Interviewer: The target is the probable carboxylesterase Culp2 from Mycobacterium bovis: GYPGAVAPATAACPDAEVVFARGRFEPPGIGTVGNAFVSALRSKVNKNVGVYAVKYPADNQIDVGANDMSAHIQSMANSCPNTRLVPGGYSLGAAVTDVVLAVPTQMWGFTNPLPPGSDEHIAAVALFGNGSQWVGPITNFSPAYNDRTIELCHGDDPVCHPADPNTWEANWPQHLAGAYVSSGMVNQAADFVAGKLQ

The starting nanobody is: EVQLVESGGGLVQPGRSLTLSCAASGSFYIFDIDGWYRQAPGKQRELVAAIGNVRQVDADSVKGRFTISRDNAKNSIYLQMNSLRPEDTALYYCARRHLFSPPYTYWGQGTQVTVSS

Modelled complex:
């Protein structure tokens, strides 16, 4: 066509942005739990809530996801310093988030740790089906997140309730994304996060 | 892909000790959950102990007598068995599971432990 002057490429910074890592084998995007969480959060706040989908294969490469999430958080801290960031994840994506928030130096394939002070840009953390009982919760390693992290475990989900590995197969349906959505835990997380954004 | 090879089994007298070892090939991840299982003749395979990065779980029948450990640098899993009893006689298997997988467990071939006078 006949274009007029091109507007500046900068989009207005959102008030908050959910930075979400999906579960294993979910298609690119923020996954079932992420979409339900963002939808619920948007319904509970009178704020512009943006969304960033962590880019990684979501197969077994937590380090790829952690580097992408960390790079995005740093980019937002620089370009949109007043935006309230909400990192989070479901299942494998919760592990991605754990690494970003709990590992302050290079480790394994995680080569891009958050710099000191990054917690000032992070208003809340939402974790679903997280392996913290097996690997340690982020609050043991990064106390800045003690009062702003919600970590939800559905029923006997063996990823987050490691009682007896023999029951793992029988209890696996408790871990599935649909269970987290249908249980109301997405709304519980959205209530918590909305409170932190006020 | 993971291959697991157990060793250290044998015939021992009651009250004695054994250490089982499991050499893993392939990649190790912090989210791998490793375990020792056993199967006595005519019985179903049962968990003995499992270990993650910060957590261990023991079966009640072996609590206080058996200790699971792992050496991530050597990609190896161990079971220290003390105060052995005849009822501990079984084929012992090492297993590795990825925490976030559907129920895939990699199994070794087993090592026999026989506790008899």
């Amino acid at each position: 066509g006949y274009p007029g002057a091109v507007a500046p490429a900068t989009a207005a910074c959102p008030d908050a942005e959910v930075v979400f890592a999906r579960g294993r084998f979910e298609p690119p995007g923020i996954g079932t739990v992420g979409n339900a969480f963002v939808s619920a959060l948007r319904s509970k706040v009178n704020k512009n809530v943006g969304v960033y989908a962590v880019k990684y294969p979501a197969d077994n490469q937590i380090d790829v996801g952690a580097n992408d999430m960390s790079a995005h958080i740093q980019s937002m801290a620089n370009s949109c310093p007043n935006t309230r960031l909400v990192p989070g994840g479901y299942s494998l994506g919760a592990a991605v988030t754990d690494v970003v928030l709990a590992v302050p130096t290079q480790m394994w394939g995680f080569t891009n740790p958050l710099p000191p002070g990054s917690d000032e840009h992070i208003a809340a953390v939402a974790l679903f089906g997280n392996g913290s009982q097996w690997v340690g919760p982020i609050t043991n390693f990064s106390p800045a997140y003690n009062d702003r992290t919600i970590e939800l475990c559905h029923g006997d989900d063996p990823v987050c309730h490691p009682a007896d590995p023999n029951t793992w197969e029988a209890n696996w349906p408790q871990h599935l994304a649909g269970a987290y959505v249908s249980s109301g835990m997405v709304n519980q997380a959205a209530d918590f996060v909305a409170g932190k954004l006020q | 892909e993971v291959q697991l090879v157990e060793s250290g089994g044998g015939l021992v007298q009651p009250g004695r000790s054994l250490t089982l070892s499991c050499a893993a090939s392939g990649s190790f991840y912090i989210f791998d959950i490793d375990g020792w299982y056993r199967q006595a003749p005519g019985k179903q395979r049962e968990l003995v102990a499992a270990i993650g990065n910060v957590r261990q779980v023991d079966a009640d029948s072996v609590k206080g007598r058996f200790t699971i450990s792992r050496d991530n640098a050597k990609n190896s899993i161990y079971l220290q068995m003390n105060s052995l009893r005849p009822e501990d006689t079984a084929l012992y298997y090492c297993a590795r599971r990825h925490l976030f997988s559907p129920p895939y467990t990699y199994w070794g071939q087993g090592t026999q432990v026989t506790v008899s006078s």

Designer: Every structure here, and every gain, loss or tie in binding, is computed rather than measured.

Interviewer: Numbering each chain sequentially, would the binder swaps N53→R/V57→E/R97→K/F100→G disrupt binding?

Designer: Yes, predicted binding is severely disrupted. In the starting binder, N53 pairs backbones with target W134, V57 grazes the surface, R97 forms a salt bridge with target E169, and F100 rests against target S91, L92, A95 and V159. Losing that ring may be costly, but the variant has no reliable placement, and no single swap can be blamed.

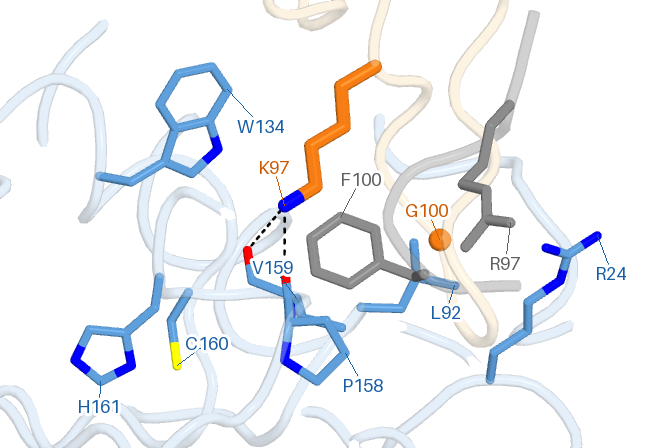
F100→G and R97→K, with old side chains gray, new ones orange, and target residues including L92, W134 and V159 blue. Dashes in these pictures mark polar contacts in a single prediction; the discussion ignores those that don't recur across predictions.

Interviewer: Is R97→K alone deleterious?

Designer: No, it is predicted to be neutral. Lysine still lies against target W168 but loses the salt bridge to E169, which suggests the bridge is dispensable. The starting design remains the current lead.

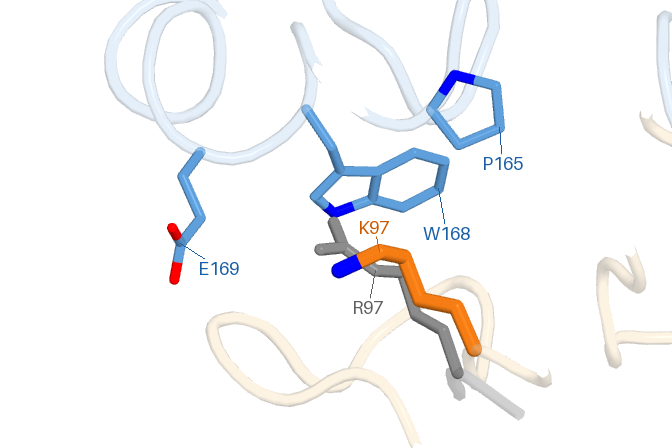
R97→K beside target P165, W168 and E169.

Interviewer: How does binding shift, if at all, with N53→F?

Designer: It doesn't shift appreciably in the prediction. Both residues touch target V135 and hydrogen-bond to target W134 backbone to backbone, which may explain why this CDR2 position accepts a different side chain. The swap isn't kept.

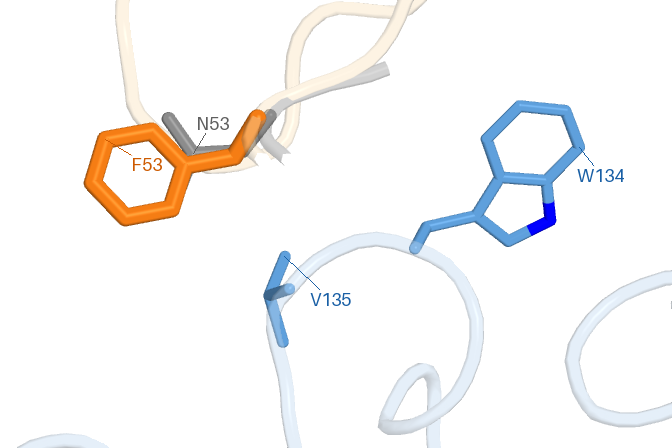
N53→F with target W134 and V135.

Interviewer: Choose one label for N53→R/R97→K/S101→G/P102→E: beneficial, detrimental or neutral.

Designer: Detrimental, as modelled. Glycine removes the hydroxyl of S101, a residue that hydrogen-bonds to target R24, and replacing proline could loosen CDR3. With no trustworthy complex, those explanations remain guesses.

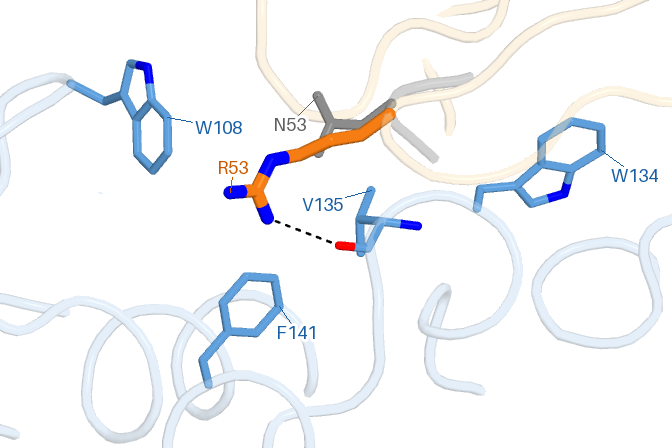
N53→R near target W108, W134, V135 and F141.

Interviewer: How does R55→Y change binding?

Designer: It erodes predicted binding. Tyrosine keeps this CDR2 position against target W134 and P162, but loses arginine's hydrogen bond and packing with target Q133. A long, flexible, positively charged side chain seems to suit the spot better.

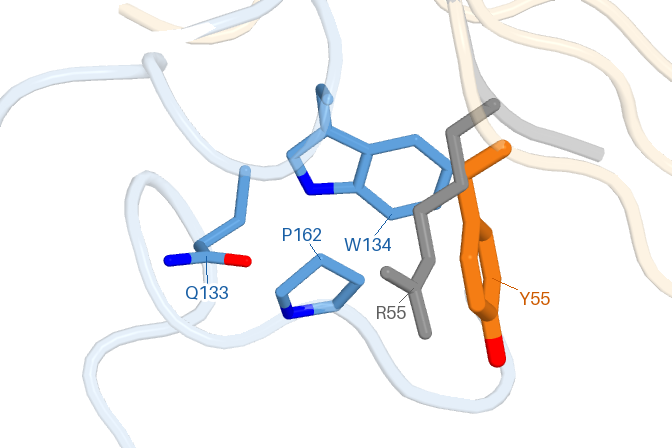
R55→Y among target Q133, W134 and P162.

Interviewer: Which direction does binding move with I30→L?

Designer: Downward, by the prediction. This CDR1 residue trades target W108 for V135, while its neighbour F31 loses contact with target I62. Moving the side chain's branch point apparently changes how the loop sits.

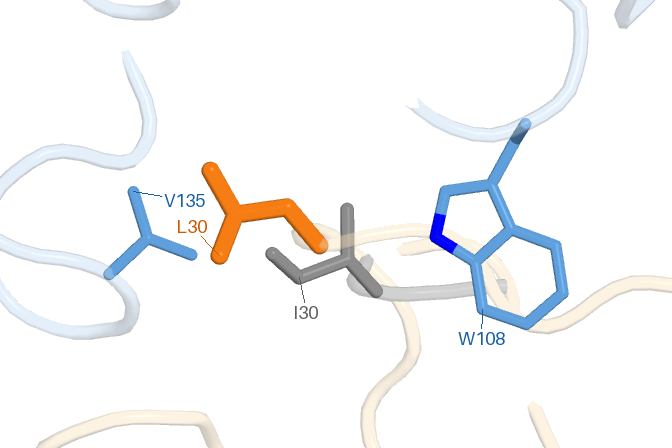
I30→L with target W108 and V135.

Interviewer: Would I30→V/I33→Y/V54→Q/S101→V disrupt binding?

Designer: Yes, a large loss is predicted. In the current lead, I30 touches target W108, I33 meets target W134 and W168, and V54 lies along target W134 to G136. Larger, more polar residues at 33 and 54 may fit poorly, and valine lacks serine's hydroxyl for target R24. The new pose is too uncertain to check either idea.

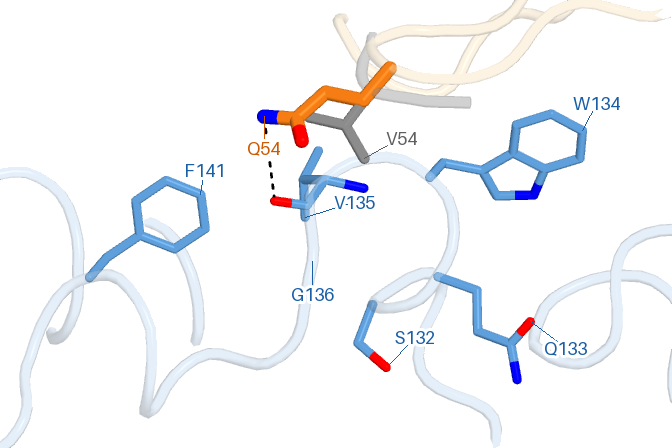
V54→Q beside target S132 through G136 and F141.

Interviewer: Is F31→L/I33→L/V54→L/F100→W deleterious?

Designer: Yes, strongly deleterious in the model, with no dependable docking. Beforehand, binder F31 and F100 both touch target A95, while I33 and V54 share target W134. All the replacements are hydrophobic, so shape probably matters too, though the culprit is unclear.

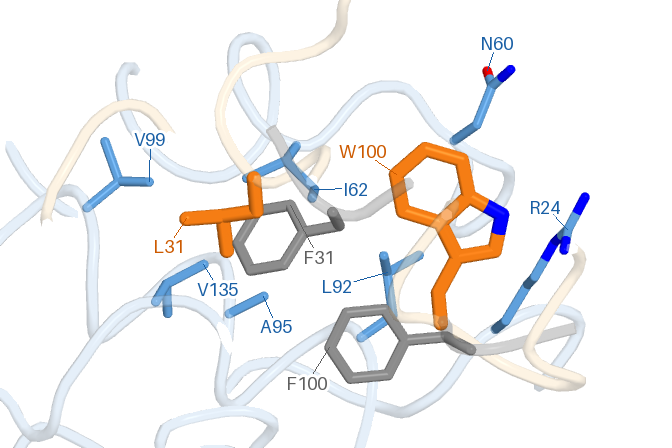
F100→W and F31→L near target I62, L92, A95 and V135.

Interviewer: Can you tell me how binding shifts, if at all, with F31→Q?

Designer: Predicted binding shifts sharply upward. Phenylalanine's packing against target I62, A95 and V135 gives way to a hydrogen bond from glutamine to the backbone of target N60. Binder I30 also reaches target V135, and binder H98 meets target R24. Shedding the ring may let both loops settle better. This becomes the current lead.

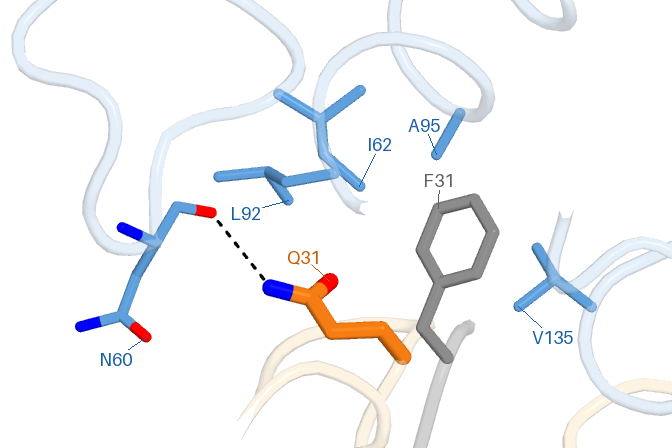
F31→Q among target N60, I62, L92, A95 and V135.

Interviewer: Which label fits Q31→L/R55→K/R97→K/T105→D: beneficial, detrimental or neutral?

Designer: Slightly beneficial, as computed, so all four swaps carry forward. L31 gives up the bond to target N60 and only brushes the surface, but binder Y29 now bonds to that backbone. K55 keeps arginine's packing, K97 leaves target W168, and position 105 has no lasting contact either way. Framework L47 gains contacts with target N166 and W168. No swap earns individual credit, but glutamine's bond looks replaceable.

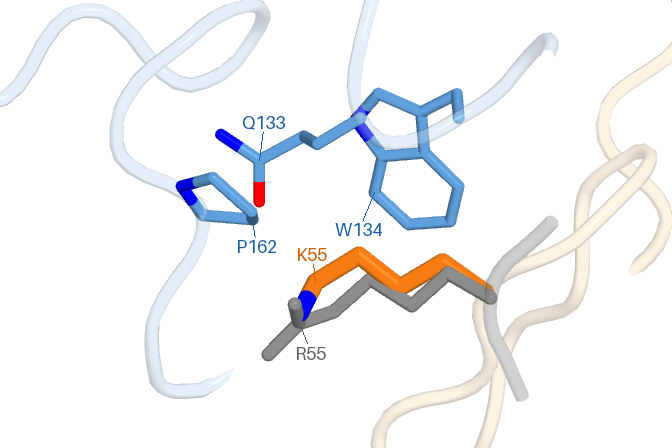
R55→K with target Q133, W134 and P162.

Interviewer: Briefly, how does D58→Y/F100→Y/S101→G/P102→E change binding?

Designer: It weakens modelled binding. Y100 keeps phenylalanine's contacts and adds a hydrogen bond to the backbone of target G131, while positions 58 and 101 remain peripheral. E102 touches target W172 as proline does, but brings negative charge near target E169. Repulsion is plausible, though this variant doesn't isolate it.

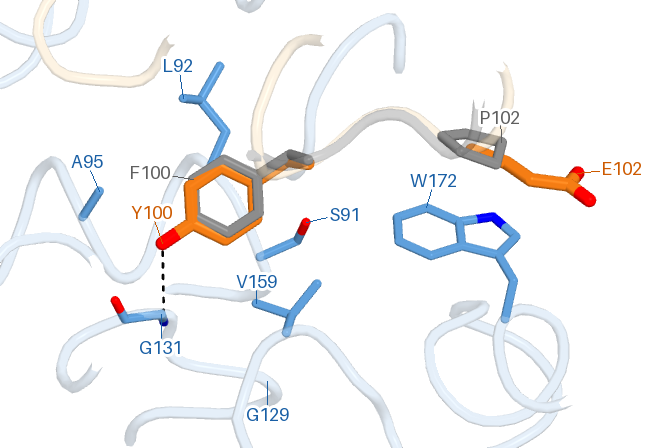
F100→Y and P102→E with target L92, G131, V159 and W172.

Interviewer: Which way does binding move with Y29→S/N53→R/D58→Y/L99→I?

Designer: The prediction moves downward. R53, Y58 and I99 keep their predecessors' contacts, but serine loses Y29's bond to the backbone of target N60, and binder V54 stops packing against target W134. Serine's shorter reach may contribute.

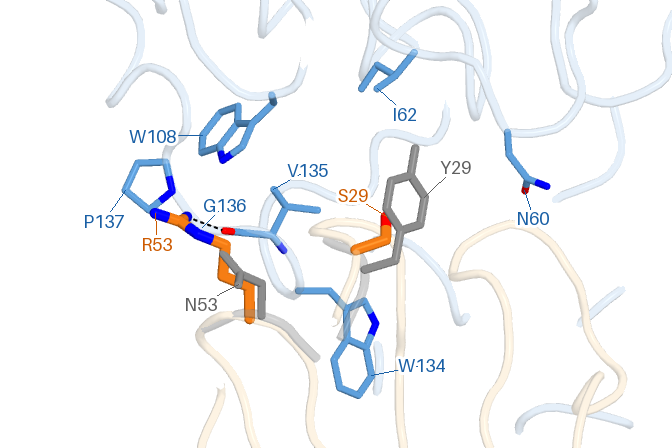
N53→R and Y29→S near target N60, I62, W134 and V135.

Interviewer: Would S101→M disrupt binding?

Designer: Yes, predicted binding falls steeply. Serine only skims target R24 and W172, whereas methionine presses against target R24 and F25. Some contacts appear elsewhere, but binder I30 loses target V135, and binder L47 loses target N166 and W168. The added bulk may nudge the whole nanobody out of position.

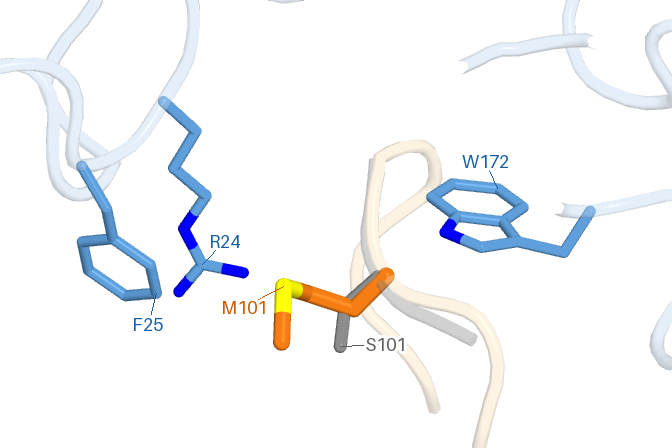
S101→M beside target R24, F25 and W172.

Interviewer: Is P102→A deleterious?

Designer: No, it is predicted to be slightly advantageous, and it is kept. Alanine rests against target W172 just as proline does, so the contacts don't explain the gain.

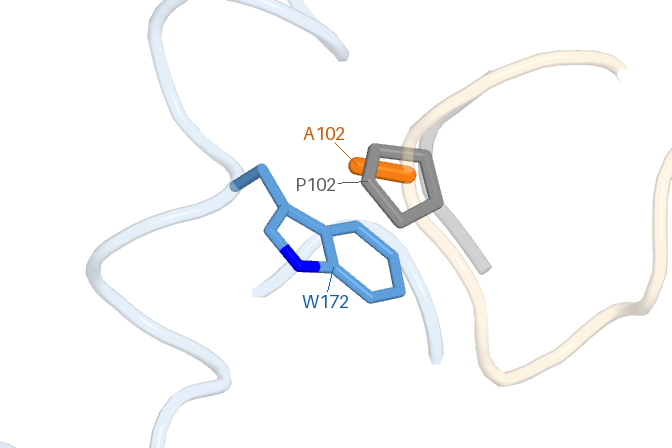
P102→A beside target W172.

Interviewer: Which design ranks best overall?

Designer: The one carrying F31→L/R55→K/R97→K/P102→A/T105→D, predicted to bind far better than the start: EVQLVESGGGLVQPGRSLTLSCAASGSFYILDIDGWYRQAPGKQRELVAAIGNVKQVDADSVKGRFTISRDNAKNSIYLQMNSLRPEDTALYYCARKHLFSAPYDYWGQGTQVTVSS

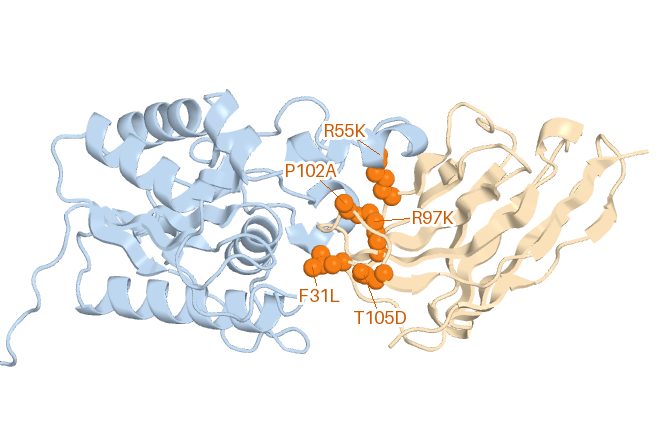
The final complex, with the target pale blue, the binder pale orange and side chains that differ from the start as orange spheres.

Interviewer: What does this target want from a binder?

Designer: The predictions favor hydrophobic packing secured by backbone hydrogen bonds. Binder positions 53 and 54 pair with the backbone of target W134, while binder I33, V54, V57 and L99 pack around that residue. Binder F100 sets an aromatic ring against target L92, A95 and V159. Binder Y29 and H98 hydrogen-bond to target N60, and framework L47 covers target P165 and W168.

Within the binder, they favor isoleucine over leucine at 30, glutamine or leucine over phenylalanine at 31, arginine or lysine at 55, serine at 101 and, narrowly, alanine at 102. Position 53 tolerates phenylalanine, and 97 seems not to need its salt bridge. They argue against tyrosine at 55 and methionine at 101. Less certainly, because these come only in combined swaps, they discourage shortening Y29, putting glycine or tryptophan at 100, and placing an acid at 102 near target E169.